User: The target is a DnaA N-terminal domain-containing protein from an unclassified Bosea: MAVVPWYDEDDFADLLAIGGHDTDPRQSYQIWYRSAMQSVDDLLRAGNAVAFVTIKPQAYVTWLAGRENTPEMRRRYAEHLATEPREKADAAEANRLG

The starting binder is an antibody Fv: VH: EVQLVESGGGLVQPGGSLRLSCAASEFPIRNYVMSWVRQAPGKGLEWVSVIFFRSLRLYADSVKGRFTISRDNSKNTLYLQMNSLRAEDTGVYYCARVKGRRFDYWGQGTLVTVSS VL: DIQMTQSPSSLSASVGDRVTITCQASQDIGNRLNWYQQKPGKAPKLLIFDASSLYTGVPSRFSASGSGTDFTFTISSLQPEDIATYYCHQYRSYPQTFGQGTRLEIK

In silico complex, binder last:
Amino acid sequence: MAVVPWYDEDDFADLLAIGGHDTDPRQSYQIWYRSAMQSVDDLLRAGNAVAFVTIKPQAYVTWLAGRENTPEMRRRYAEHLATEPREKADAAEANRLG
Amino acid sequence: EVQLVESGGGLVQPGGSLRLSCAASEFPIRNYVMSWVRQAPGKGLEWVSVIFFRSLRLYADSVKGRFTISRDNSKNTLYLQMNSLRAEDTGVYYCARVKGRRFDYWGQGTLVTVSS
Amino acid sequence: DIQMTQSPSSLSASVGDRVTITCQASQDIGNRLNWYQQKPGKAPKLLIFDASSLYTGVPSRFSASGSGTDFTFTISSLQPEDIATYYCHQYRSYPQTFGQGTRLEIK
Repeated sequence: MAVVPWYDEDDFADLLAIGGHDTDPRQSYQIWYRSAMQSVDDLLRAGNAVAFVTIKPQAYVTWLAGRENTPEMRRRYAEHLATEPREKADAAEANRLG
Repeated sequence: EVQLVESGGGLVQPGGSLRLSCAASEFPIRNYVMSWVRQAPGKGLEWVSVIFFRSLRLYADSVKGRFTISRDNSKNTLYLQMNSLRAEDTGVYYCARVKGRRFDYWGQGTLVTVSS
Repeated sequence: DIQMTQSPSSLSASVGDRVTITCQASQDIGNRLNWYQQKPGKAPKLLIFDASSLYTGVPSRFSASGSGTDFTFTISSLQPEDIATYYCHQYRSYPQTFGQGTRLEIK
């Protein structure tokens, strides 16, 4: 299972601007989208399952906690979100037992 | 020429509220990241808040929960609602346009004085 | 948070002098540093962005260099109109932060 960070078009400019990235938001999303879809196609051809994880800017900045916004950090955040349901389930179980 | 004009400053007691405005001309504010930066008397610059292209807004820890940045694109105006004001909020408040990673245009500022 | 420390806090120099101001970041910020000039009673103005790039319309006597944690701002030949306070500004991460400023006066 490959976790792939994903972005809504409306959020893309905000998410990149956090790191001070200075691009045309509309063109940057289109260029990003074509590249991202090519990468997804390559993963699928290699026999991988793909899980898209949509990143929302406000929640991401909270998780980032002053760390630099980079492509690697966005990937790490997507992986974090993919494990969050288990953490919530574990916490809910602990509360019931306590 | 790009111009930013702040208004709404004044004298207020601790715990009071003010709303600052920043009227922009010669560019549509919806196309830019916009920020507030303040300067206490005789002190340096302090970043306060930023509003991005859509829904994202960020605040300095010292003002979180008390200040709200917003804009009205139809009026081409940026706002800072300041509640629960404290003496340490005293200073000149500048609005600034962000282009790339820099504050390329600044207003002349509006003075906020929080004093009993 | 990334702290920015400027040196010196103030200085006096004569017209024609070479002036150097330094800025130190508490963490590696790469080249993500700007310099602003603030004349008395006025709003700040951008002079230099991305550590070393001169903003449009800024005289060539202004320059800057550095990367990582140590940055230098230079006025090659001080002019009377350069009386101001100078600030460095990091944009690597939020909260964005400024140095405390360097006040420059003419003897």

Where do they meet?

Model: The heavy chain (HC) sets its CDR-H2 against target helices. HC Phe52, Phe53, Leu56 and Leu58 cover a patch that includes target Ala17, Ile18, Pro57 and Val61, while the loop's backbone hydrogen-bonds to target Asp14. The light chain (LC) reaches a target loop at Gly66 and Glu68. Numbering is sequential along each chain. These structures and all binding effects are computed, so however plausible they seem, none is measured.

User: What happens with HC R54K and LC Y94L?

Model: Predicted binding is about the same, so the parent sequence, the best design so far, stays. HC Lys54 keeps the backbone hydrogen bond to target Asp14 but loses arginine's salt bridge to target Asp10, suggesting that the bridge is dispensable. LC residue 94 only grazes target Ile18 and Gly66 either way.

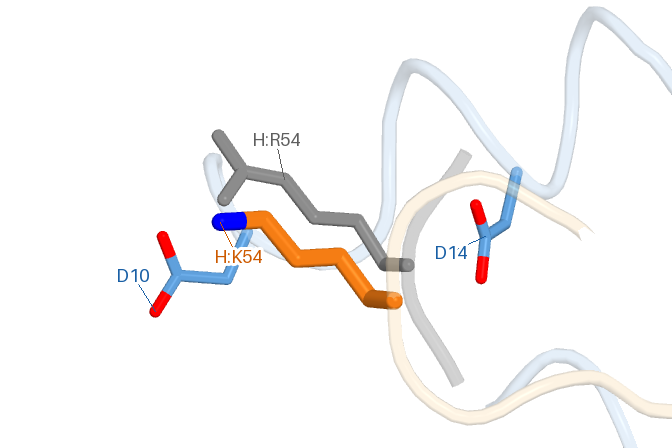
HC R54K near target Asp10 and Asp14, with the old side chain gray, the new one orange and target residues blue. Throughout, dashed lines are the polar contacts of just the one model drawn; some don't hold up in repeat predictions, and the text doesn't count them.

User: And HC S55G with LC Y94L?

Model: This candidate leaves predicted binding essentially unchanged. HC Gly55 bonds to target Asp14 through its backbone, as serine does, which requires no side chain. LC Leu94 stays peripheral, now also brushing target Gly19, and HC Phe53 stops packing against target Asp14.

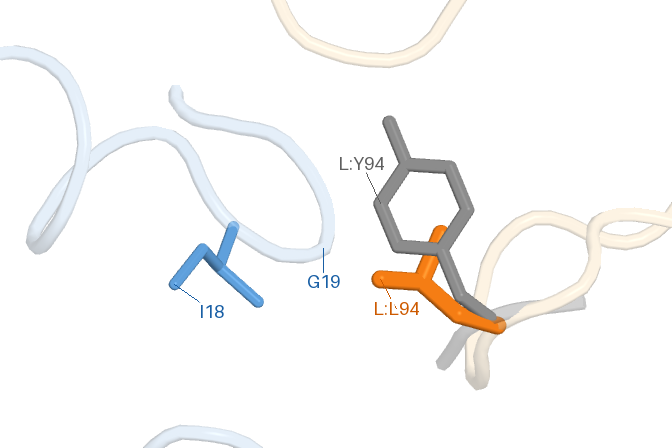
LC Y94L beside target Ile18 and Gly19.

User: What about HC F53T with LC R32K?

Model: Predicted binding is weaker. The HC Phe53 ring lies against target Ala13, Asp14 and Ala17, a surface the smaller threonine hardly reaches. LC Lys32 loses arginine's salt bridge to target Glu68. HC Phe52 also loses its packing on target Asp14, and HC Arg54 its bridge to target Asp10. Either replacement could be responsible.

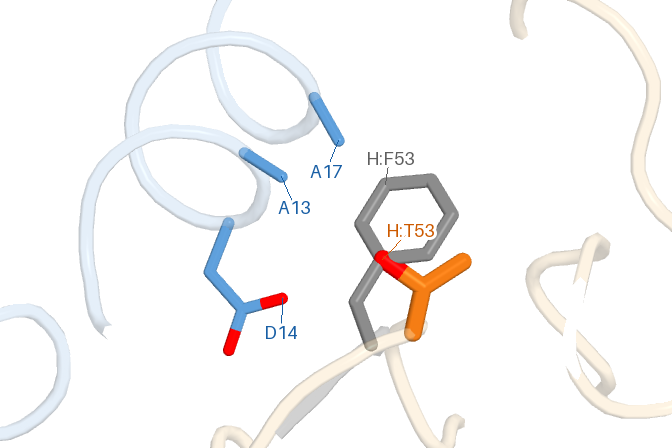
HC F53T with target Ala13, Asp14 and Ala17.

User: How do HC F52M and LC S93Q fare?

Model: There is little change in predicted binding. HC Met52 keeps contact with target Asp14 and Ala17 but not Ile18, LC Gln93 gives up serine's hydrogen bond to target Gly66, and HC Phe53 no longer packs against target Asp14. New contacts may compensate: HC Arg54 bonds to the backbone of target Asp10, and LC Arg32 rests against target His21.

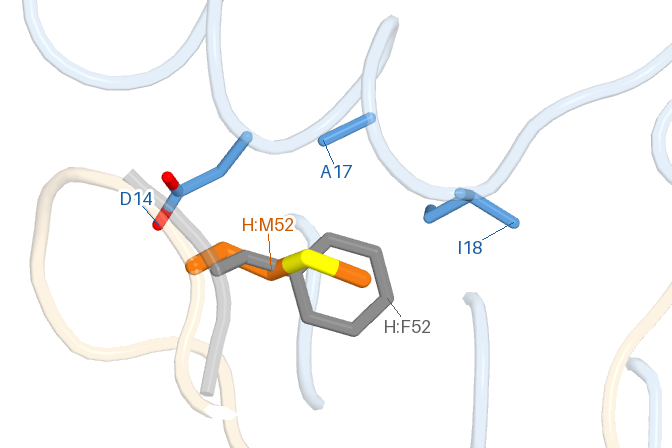
HC F52M with target Asp14, Ala17 and Ile18.

User: What do HC L58N and LC R92Y do?

Model: They make predicted binding weaker. HC Leu58 offers target Val61 a hydrophobic partner, whereas polar asparagine scarcely meets it. LC Tyr92 still lies against target Glu68, but a hydrogen bond replaces arginine's salt bridge. Both changes plausibly cost something.

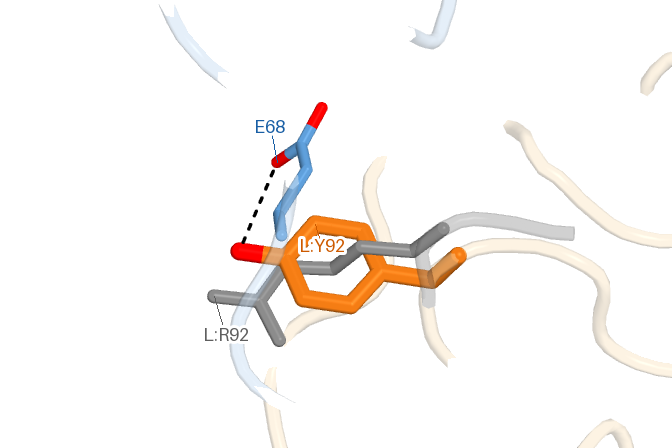
LC R92Y beside target Glu68.

User: And HC F52I with HC L56I?

Model: Predicted binding comes out weaker. HC Ile52 loses target Ile18, while HC Ile56 loses target Gln58 and the backbone bond to target Asp14. Nearby, HC Phe53 loses its own bond to that aspartate, HC Arg54 switches its bridge from target Asp10 to Asp11, and HC Ser55 gains contacts with target Asp14 and Pro57. Isoleucine branches close to the backbone, which may distort the loop at these positions.

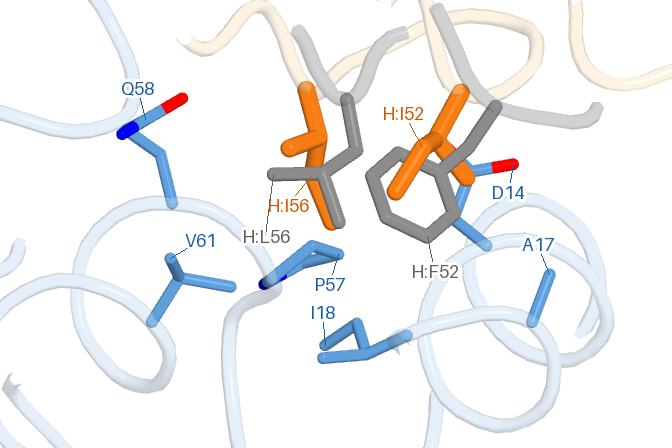
HC L56I and F52I among target Asp14, Ala17, Ile18, Pro57, Gln58 and Val61.

User: What about HC S55T with HC R102Y?

Model: Predicted binding is stronger, and this candidate becomes the parent sequence. HC Thr55 makes the same backbone bond to target Asp14 as serine, and HC residue 102 has no lasting target contact before or after. The contacts do not explain the gain.

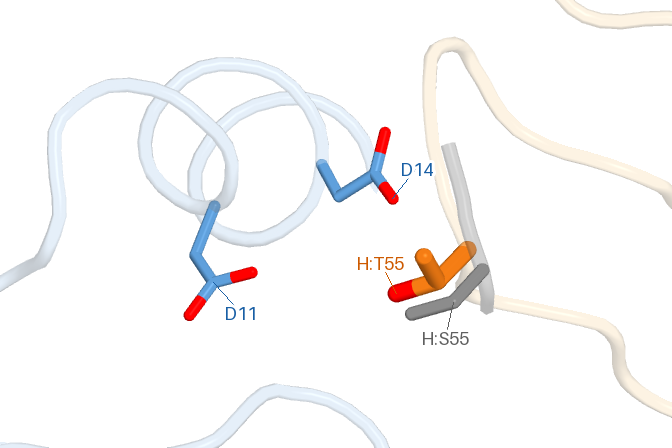
HC S55T near target Asp11 and Asp14.

User: How does HC F52L with HC R101L compare?

Model: Predicted binding is much weaker. In the parent sequence, HC Phe52 covers target Asp14, Ala17 and Ile18, while HC Arg101 just brushes target Gly20. The candidate cannot be placed reliably on the target, so its contacts are unknown. Losing the broad ring is one possible cause.

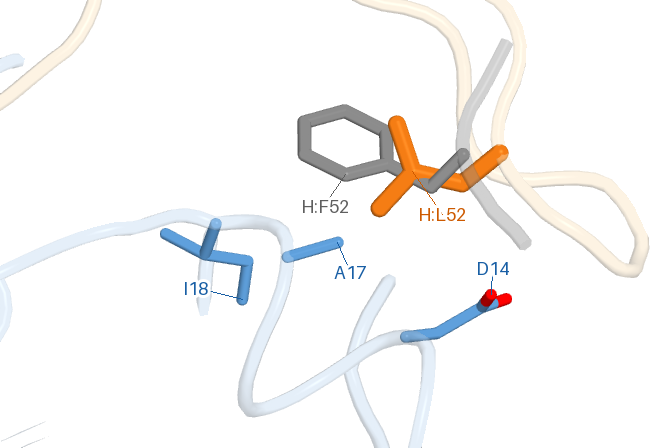
HC F52L with target Asp14, Ala17 and Ile18.

User: What happens with HC F53T and HC R57I?

Model: The pair gives far weaker predicted binding. It removes the HC Phe53 ring from target Ala13, Asp14 and Ala17, along with HC Arg57, which only skims target Gln58 in this parent sequence. No dependable bound arrangement emerges to show what the new residues do.

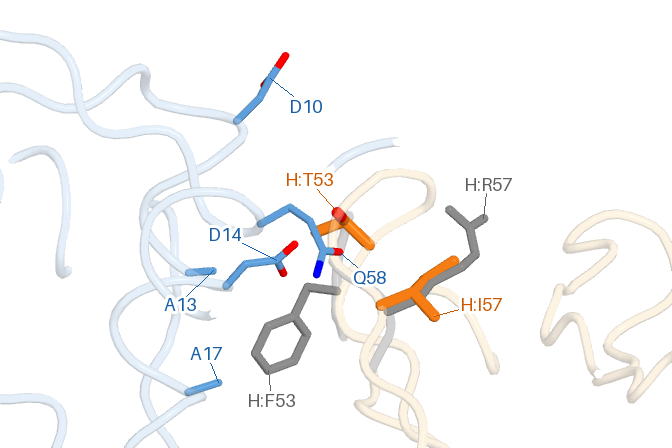
HC F53T and R57I, overlaid on the parent's pose, with target Asp10, Ala13, Asp14, Ala17 and Gln58.

User: And HC F52L with HC R57Y?

Model: Predicted binding is much weaker here too, and the binder's placement is uncertain. HC Arg57 has little contact to lose, whereas HC Phe52 spans target Asp14, Ala17 and Ile18. Both candidates carrying HC F52L fall sharply, which casts suspicion on it without isolating it.

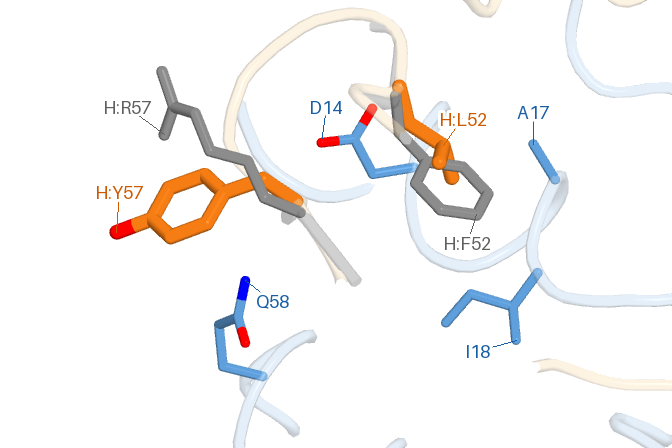
HC F52L and R57Y with target Asp14, Ala17, Ile18 and Gln58.

User: What do HC N31H and HC Y32F do?

Model: Predicted binding holds about level, and the parent sequence stays. Neither CDR-H1 position engages the target steadily, with the old or the new side chains, which fits the lack of effect.

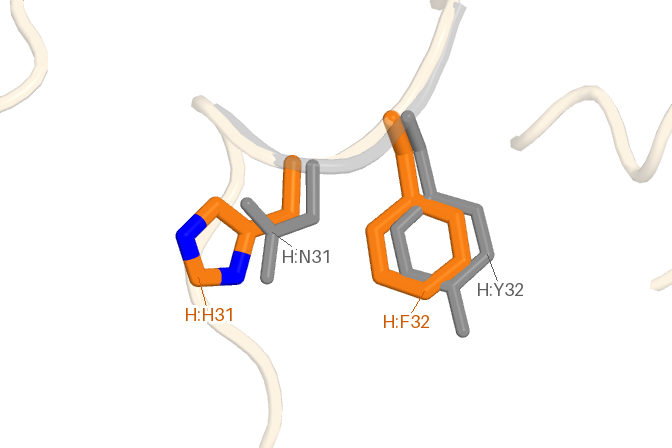
HC N31H and Y32F, with no target residue close enough to draw.

User: What about HC F53T with LC R32K on the current parent sequence?

Model: The result is weaker predicted binding. HC Thr53 keeps the backbone bond to target Asp14 and adds a side-chain hydrogen bond, but the ring's packing is gone. This time LC Lys32 preserves the salt bridge to target Glu68, and LC Tyr91 gains contact with target Gly20. A broken bridge therefore cannot explain both setbacks with this pair.

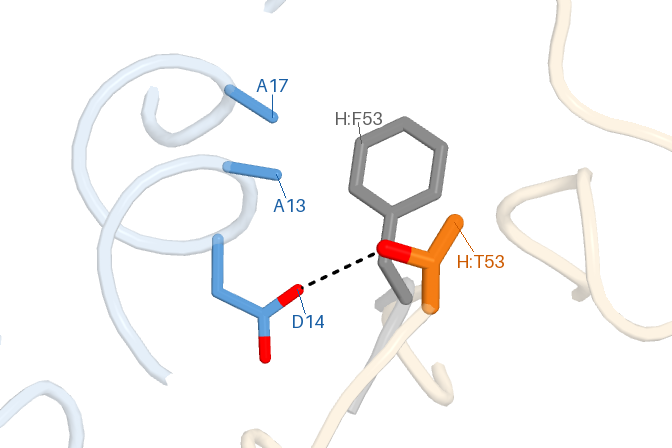
HC F53T beside target Ala13, Asp14 and Ala17.

User: And HC F53T with HC R54G?

Model: Predicted binding is stronger, so both replacements enter the parent sequence. HC Thr53 only grazes target Ala13 and Asp14, and HC Gly54 keeps the backbone bond to target Asp14 while shedding arginine's packing and its bridge to target Asp10. Elsewhere, HC Arg101 gains a salt bridge to target Asp22. Since HC F53T fares poorly in every candidate retaining HC Arg54, glycine's flexibility may help the loop accommodate threonine, or glycine may supply the gain itself.

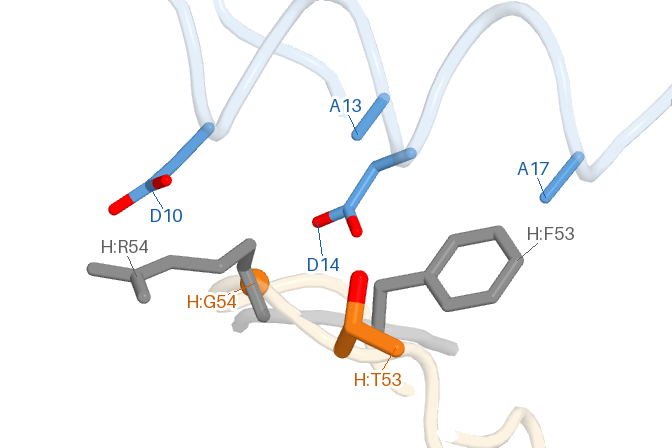
HC F53T and R54G with target Asp10, Ala13, Asp14 and Ala17.

User: How do HC R57I and HC V98T fare?

Model: They yield stronger predicted binding and are carried forward. Where HC Arg57 skims target Gln58, isoleucine forms a backbone hydrogen bond to it. HC residue 98 has no steady target contact either way, and LC Tyr91 gains packing against target Gly19. HC R57I also appears in a candidate with far weaker predicted binding, so its value may depend on the surrounding residues.

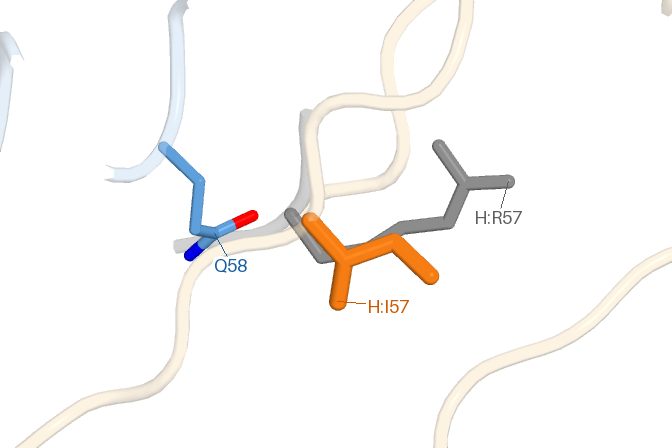
HC R57I beside target Gln58.

User: What about HC L58T with LC Y94L?

Model: Predicted binding becomes far weaker, with no trustworthy model of the complex. In the parent sequence, HC Leu58 rests on target Val61, and LC Tyr94 now sits against target Ile18. The earlier tolerance of LC Y94L points toward the smaller, more polar HC Thr58, but the tyrosine may matter more in this setting.

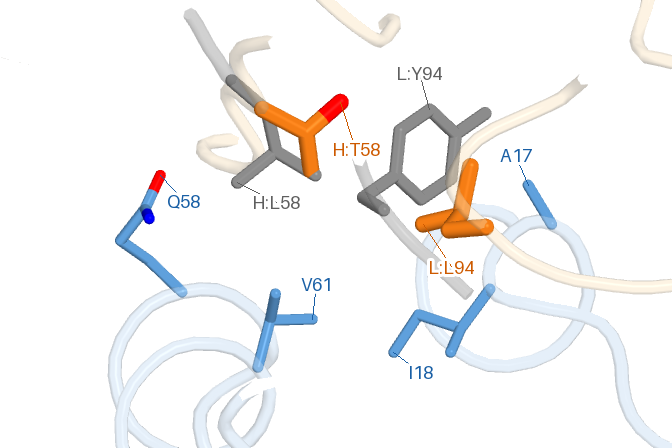
LC Y94L and HC L58T with target Ala17, Ile18, Gln58 and Val61.

User: And HC I57G with LC S93Y?

Model: Predicted binding is much weaker, and the candidate's position on the target is unresolved. HC Ile57 bonds through its backbone to target Gln58, and LC Ser93 bonds to the backbone of target Gly66. Glycine might loosen the HC loop, or bulky tyrosine might crowd the target loop, but neither idea can be checked against new contacts.

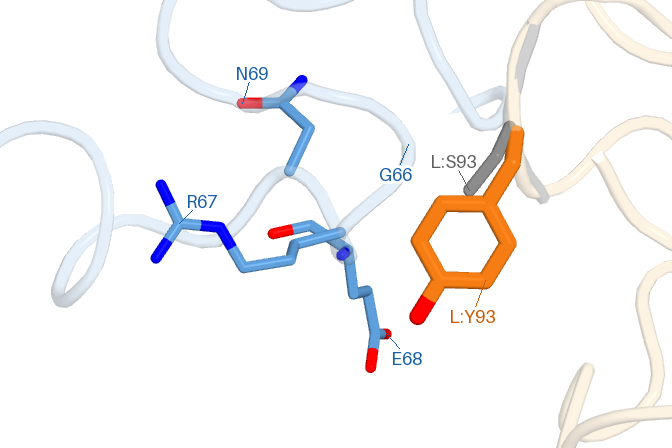
LC S93Y, overlaid on the parent's pose, with target Gly66, Arg67, Glu68 and Asn69.

User: Which design is best overall?

Model: The one carrying HC F53T, R54G, S55T, R57I, V98T and R102Y, with the LC unchanged. Its predicted binding is much stronger than the starting design's, and its interface is modelled with confidence.

Its sequence is: VH: EVQLVESGGGLVQPGGSLRLSCAASEFPIRNYVMSWVRQAPGKGLEWVSVIFTGTLILYADSVKGRFTISRDNSKNTLYLQMNSLRAEDTGVYYCARTKGRYFDYWGQGTLVTVSS VL: DIQMTQSPSSLSASVGDRVTITCQASQDIGNRLNWYQQKPGKAPKLLIFDASSLYTGVPSRFSASGSGTDFTFTISSLQPEDIATYYCHQYRSYPQTFGQGTRLEIK

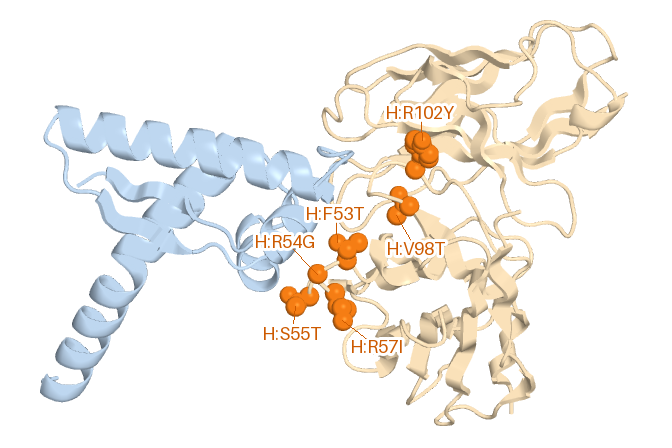
The whole final complex, with the target pale blue, the binder pale orange and side chains that differ from the start as orange spheres.

User: What does this target want from a binder?

Model: The predictions favor a loop whose backbone, from HC residues 53 to 56, hydrogen-bonds to target Asp14, with hydrophobic side chains alongside. That means aromatic HC Phe52 against target Ala17 and Ile18, HC Leu56 among target Ile18, Pro57 and Val61, and HC Leu58 on target Val61. Small HC Thr53, Gly54 and Thr55 suit this loop together, with HC Ile57 bonding to target Gln58, although every gain comes from paired replacements.

Around that core, they favor positive LC Arg32 and Arg92 near target Glu68, small polar LC Ser93 at target Gly66, and aromatic LC Tyr91 and Tyr94 along target Ile18 to Gly20.

With the same caution about pairs, they argue against leucine or isoleucine at HC 52, where methionine appears tolerated, polar residues at HC 58, HC Thr53 beside HC Arg54, and HC Gly57 combined with LC Tyr93. A salt bridge to target Asp10 appears unnecessary, so the priority is to preserve the backbone bonds to target Asp14 and the hydrophobic packing beside them.